# Side-chain preferences of a nanobody against a dinitrogenase iron-molybdenum cofactor protein

A glutamate on a β-strand, flanked by aliphatic side chains, marks the site addressed here on a dinitrogenase iron-molybdenum cofactor protein from Mycoplasmatota. The binder is a nanobody (VHH). All structures and binding effects below come from computation, not experiment.

Target sequence, possibly one domain of the protein: MLVVAIAVKDNLIAQHFGHCDYFKVYEVENNQIKNDYQIKNPPHQKGALPNFLYQNNINVVITGNLGEMAVNNLVNLGIEAIRGVEGQPEEIIKKYLNNTLESSNVICEEHQNHNH

Starting nanobody: QVQLVESGGGSVQAGGSLRLSCAASGSLSSMFRVGWFRQAPGKEREGVAALFTPTRRAYYANSVKGRFTVSLDNAKNTVYLQMNSLKPEDTALYYCAAKRPGGPGTAGPEGYDYWGQGTQVTVSA

Co-folded model of the target and the binder:
Amino acid sequence: MLVVAIAVKDNLIAQHFGHCDYFKVYEVENNQIKNDYQIKNPPHQKGALPNFLYQNNINVVITGNLGEMAVNNLVNLGIEAIRGVEGQPEEIIKKYLNNTLESSNVICEEHQNHNH
Amino acid sequence: QVQLVESGGGSVQAGGSLRLSCAASGSLSSMFRVGWFRQAPGKEREGVAALFTPTRRAYYANSVKGRFTVSLDNAKNTVYLQMNSLKPEDTALYYCAAKRPGGPGTAGPEGYDYWGQGTQVTVSA
């Protein structure tokens, strides 16, 4: 069972991981969604959100914007962090499962001249 | 059940390169994460690289970043660790490990379900 959480704000992927309204959680087995539910973002726990996701058995988190320290904390907890994503959760989860989800975090360390 | 077998270890002079292979008896693409660990005599086993298999995103320890590259060949069901610019400090027994989907599993050794026997890498000054 793979557990995928998408940070949500105003029915779209949240652009600020820590300021989302809730996480939309998908439980996936054999590349099929078996269950979905929501878990509310806990109040005012700066730096504690990676541990919260770990305690909720999250394997993958998908969000719009995410700092490098948060990525490192999630990876140390064994959680894959996918950032630089846009759109609605229902579309995002389908793209993730089809291995077609685009993310911008692969580019970040170099002064690369994209989209020019 | 997955069995992992490392190969490609050996002796090399500092500045040299080696490529380690980890062949699996079961599908690695059905795993969540594959990792490379190393252990020098008298030290604890430490992670050097990890690959999240669904996305093929790789993460590296600071001590090897820029020198080591992890990759997965689904057709050969094999994980590689390309080690360049080797240093005497890289001398260790190198292990391949895999984590099934689901359940908690930190980046450390405790977070992995299957382990290989290890292959020795020795880097002389």

Numbering is sequential along each chain and follows no antibody scheme. In the starting model, the binder's CDR2 meets that glutamate, target E80, while CDR1 contacts target L2, N59, V60 and G78. CDR3 extends from the target's N-terminus to its helical residues Y54, N76 and L77. Each variant is made from, and compared with, the best design so far.

## CDR2 and CDR3 around the target's V75–E80 segment

R57->K, in CDR2, is expected to reduce affinity. Binder R57 hydrogen-bonds to target S103 and N105, whereas the lysine variant cannot be placed reliably. Since the charge is retained, the reach and hydrogen-bonding geometry of the guanidinium group probably matter.

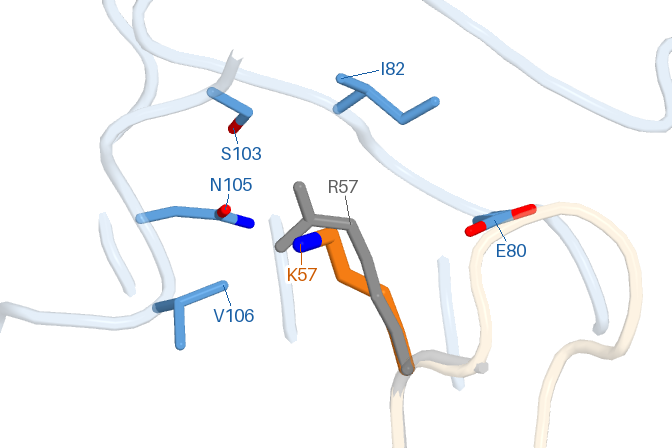
R57->K overlaid on the earlier pose near target S103 and N105, with the old side chain gray, the new one orange and target residues blue. In every panel, a dashed line is a polar contact in that particular model; the description keeps to bonds found in a majority of the models.

A107->Y, in CDR3, is predicted to destabilize the complex. The alanine rests against target N76, and their backbones share a hydrogen bond. No dependable pose emerges with tyrosine, whose ring may be too large for so close an approach.

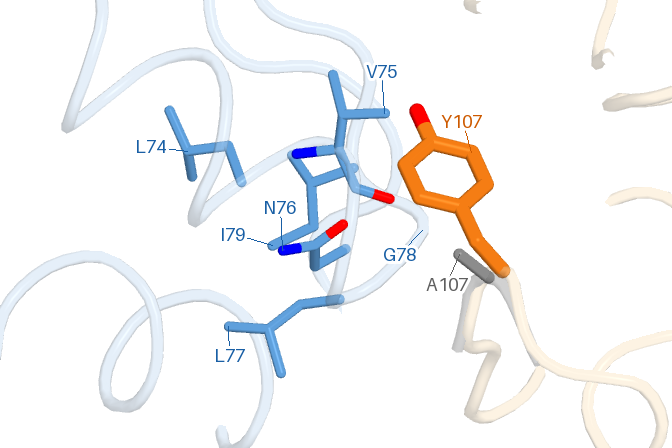
A107->Y superimposed on the earlier pose, beside target V75, N76 and L77.

With Y59->D in CDR2, affinity is expected to fall. The tyrosine lies against target V75, and the variant's binding mode is uncertain. Aspartate plausibly removes nonpolar contact while bringing a charge near a hydrophobic side chain.

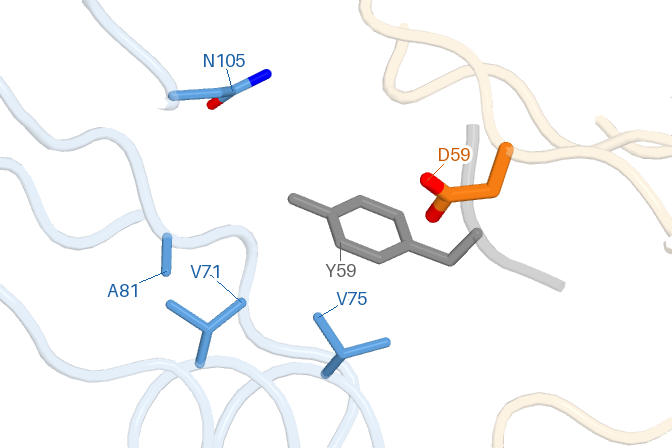
Y59->D with target V71, V75, A81 and N105.

G105->I, in CDR3, is predicted to make the complex less stable. The glycine only grazes target Y54, L77 and G78, yet isoleucine yields no trustworthy arrangement. Sparse contact need not mean free space, and the loop may also need backbone angles that favor glycine.

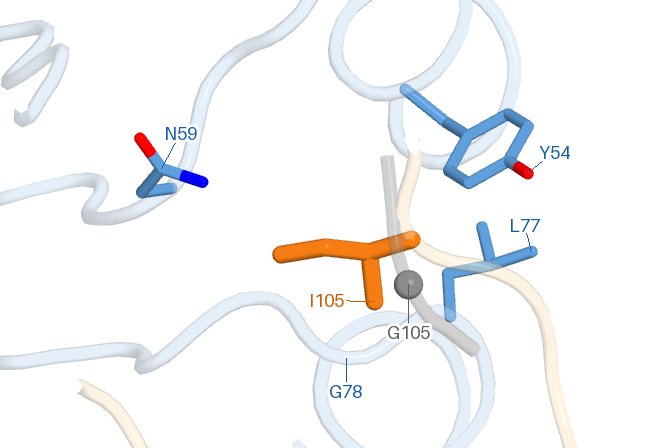
G105->I laid over the earlier pose, among target Y54, N59, L77 and G78.

F52->Y, in CDR2, is expected to lower affinity. The phenylalanine covers target G78, I79 and E80. The tyrosine variant's placement is doubtful, but its added hydroxyl may be crowded or buried without a partner.

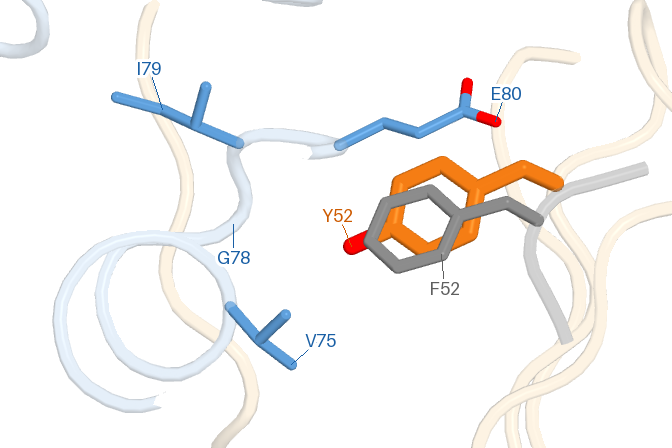
F52->Y beside target G78, I79 and E80.

For G105->Y, the prediction is a destabilized complex. Glycine's light contact with target Y54, L77 and G78 gives way to a poorly defined interface. An aromatic ring thus appears no more welcome than isoleucine, suggesting that β-branching alone is not the difficulty.

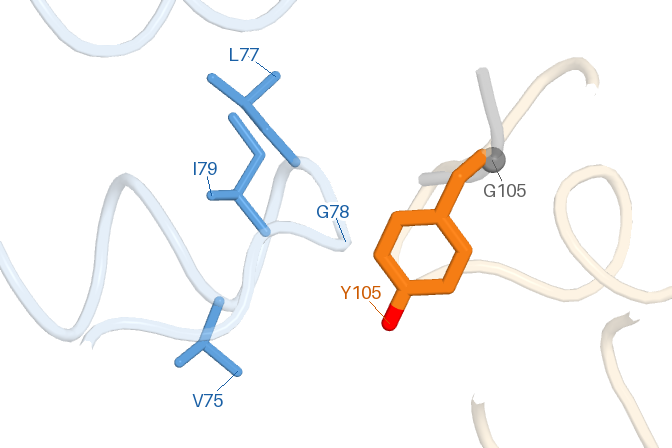
G105->Y overlaid on the earlier pose, near target L77, G78 and I79.

Y59->W is expected to reduce affinity. Tryptophan could in principle preserve the tyrosine's packing against target V75, but the variant is not docked with confidence. Aromatic character seems insufficient, perhaps because the indole is too large or lacks the hydroxyl.

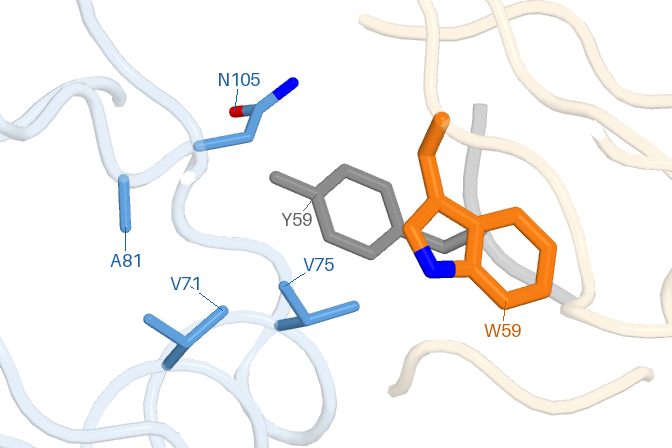
Y59->W shown with target V71, V75 and A81.

G102->N, in CDR3, is predicted to destabilize the complex. The glycine makes a main-chain hydrogen bond with the backbone of target M1, and the asparagine variant has no well-supported pose. Asparagine could make the same bond, so crowding or a changed loop shape is a possible cause.

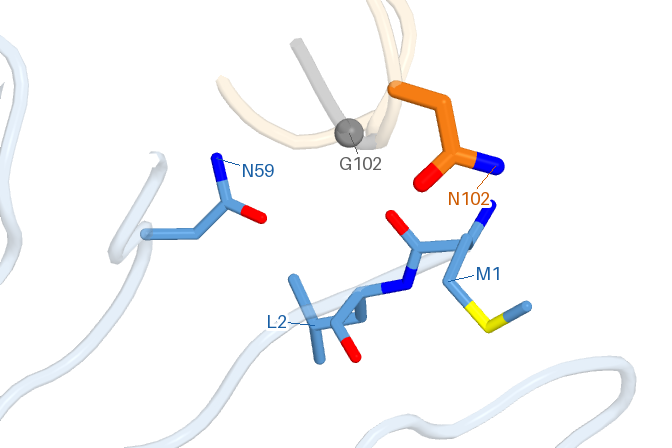
G102->N superimposed on the earlier pose, next to target M1, L2 and N59.

Y59->N lowers the expected affinity. It removes the ring that meets target V75 and leaves the binding geometry unresolved. Because asparagine is neutral, charge alone is unlikely to explain the aspartate result; the substitutions together point to a preference for tyrosine's size and shape. The starting nanobody remains the best design so far.

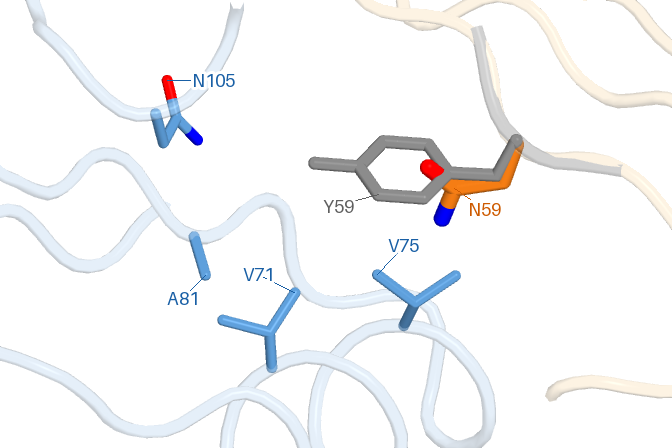
Y59->N laid over the earlier pose, with target V71, V75 and N105.

## The target's Y54 helix and E80 strand

P104->K, in CDR3, is expected to enhance affinity greatly. Proline contacts target Y54, while lysine keeps that contact and extends along target Q55 and N57. Its long, flexible chain probably suits this helix end, offering methylenes to the aromatic ring and a charged tip to the polar surroundings. Removing proline may also relax the loop. The backbone hydrogen bond between binder G102 and target M1 is lost, so it appears dispensable in this setting. K104 is carried forward.

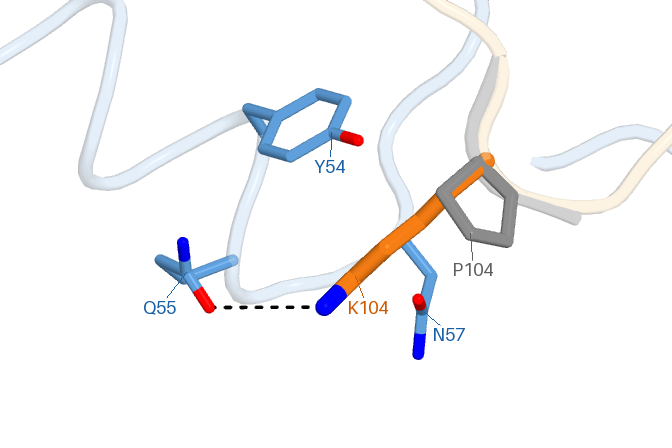
P104->K alongside target Y54, Q55 and N57.

T55->V, in CDR2, is predicted to destabilize the complex strongly relative to the K104 design. Threonine both packs against target E80 and hydrogen-bonds to it, whereas the valine variant finds no convincing position. The side chains are similar in shape, which implicates the hydroxyl: a methyl group cannot donate a hydrogen bond to the carboxylate.

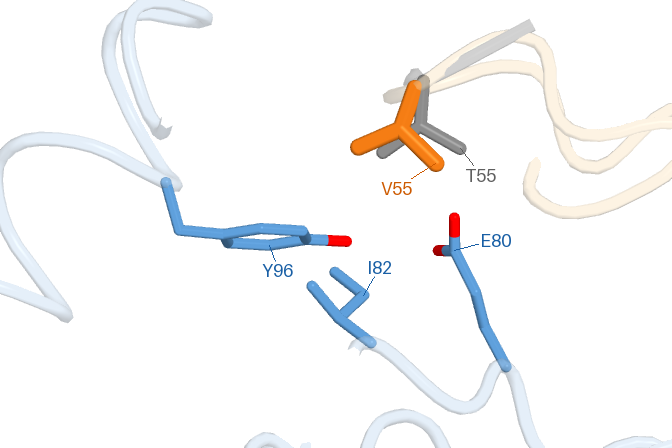
T55->V overlaid on the earlier pose, near target E80, I82 and Y96.

With T106->Y in CDR3, a large reduction in affinity is expected. Threonine sits against target Y54 and L77. Tyrosine retains L77 but exchanges Y54 for N76, and binder R57 gains contact with target I82. The loss at Y54 may outweigh these additions, although the contacts do not readily explain so large an effect.

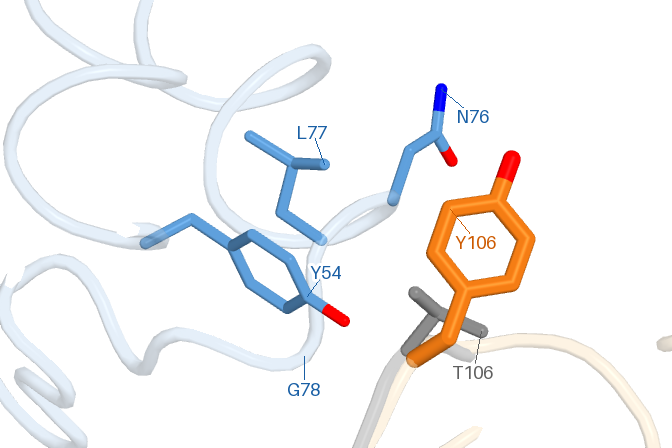
T106->Y among target Y54, N76, L77 and G78.

G105->L is predicted to destabilize the complex markedly. Where glycine brushes target Y54, L77 and G78, leucine gives no reliable model of the interface. As with isoleucine and tyrosine, limited room or a need for glycine's flexibility could be responsible. The best design so far still carries only P104->K.

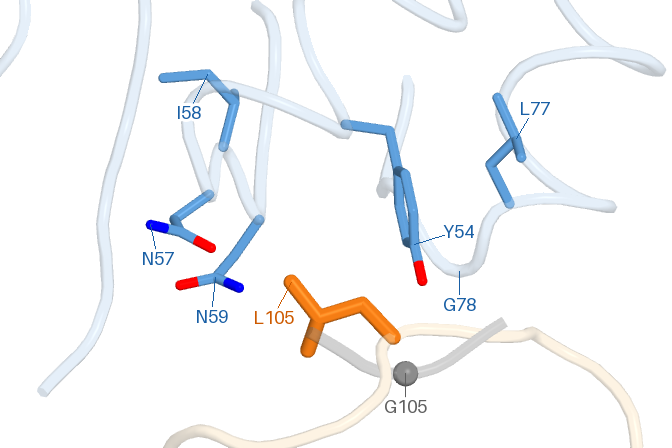
G105->L with target Y54, N59, L77 and G78.

## The target's N-terminus and Y96 helix

P101->M, in CDR3, is expected to leave affinity about unchanged. In the K104 design the proline makes only glancing contact with target M1 and L2, while methionine settles against L2. The added packing may be offset by the cost of ordering a flexible residue. Proline is retained.

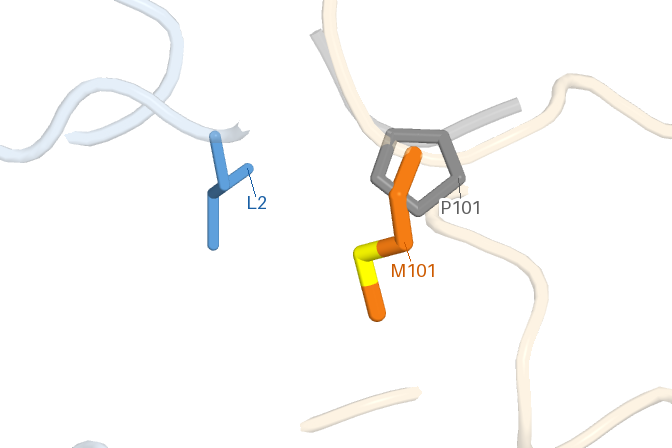
P101->M next to target L2.

P54->R, in CDR2, is predicted to stabilize the complex greatly. Proline scarcely reaches target Y96 and N99. Arginine hydrogen-bonds to target N31 and N99 and to the backbone of Y96 and L97, and it also packs against Y96 and L97. Backbone carbonyls at a helix end and asparagine amides are natural partners for guanidinium, which probably explains the gain even though binder F52 loses contact with target G78. R54 is kept.

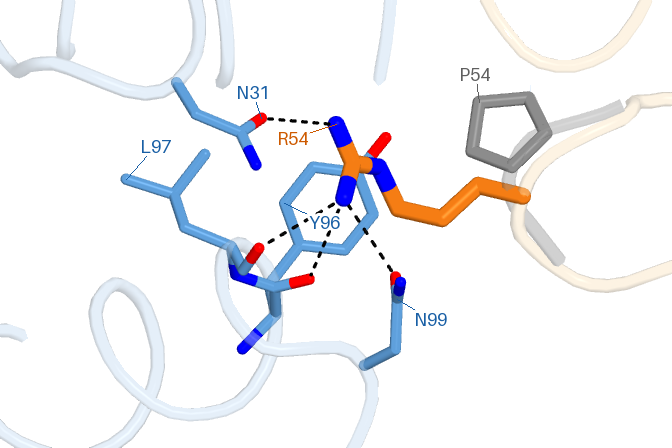
P54->R with target N31, Y96, L97 and N99.

## The interface as a whole

The best design overall is P54->R + P104->K, which has a confidently modelled interface and is expected to have much higher affinity than the starting nanobody.

Final sequence: QVQLVESGGGSVQAGGSLRLSCAASGSLSSMFRVGWFRQAPGKEREGVAALFTRTRRAYYANSVKGRFTVSLDNAKNTVYLQMNSLKPEDTALYYCAAKRPGGKGTAGPEGYDYWGQGTQVTVSA

In this model, binder K104 also hydrogen-bonds to target Q55. Binder R57 keeps its hydrogen bond to target N105 but no longer shows the one to S103.

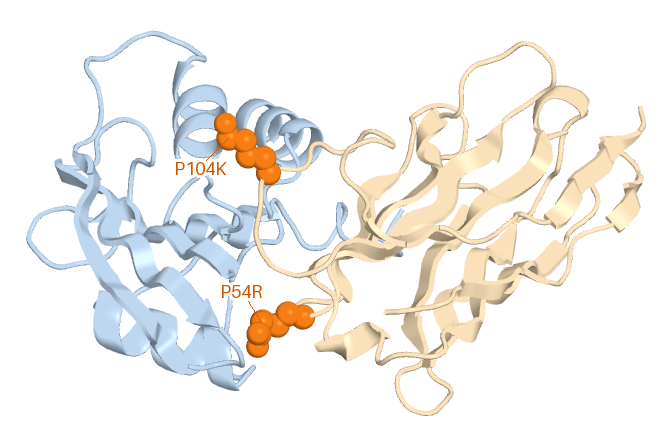
The whole final complex, with the target pale blue, the binder pale orange and the side chains from P54->R + P104->K as orange spheres.

The predictions favor long, basic side chains where the binder can reach polar helix ends: arginine at 54 for target N31, Y96, L97 and N99, and lysine at 104 for target Y54, Q55 and N57. Both replace prolines, but the result at binder position 101 suggests that removing a proline is not enough in itself.

Elsewhere in CDR2, they favor phenylalanine at 52 over target I79 and E80, threonine's hydroxyl at 55 for E80, arginine at 57 for N105, and tyrosine at 59 against V75. In CDR3 they favor compact residues, with glycine at 102 and 105, threonine at 106 and alanine at 107. Binder F32 adds packing and binder R33 and G103 add hydrogen bonds, though no variant tests these positions.

The mutations to avoid, by these predictions, are those that add bulk at the compact CDR3 positions or replace binder Y59, along with the seemingly conservative exchanges that add a hydroxyl at 52, remove one at 55 or put lysine at 57.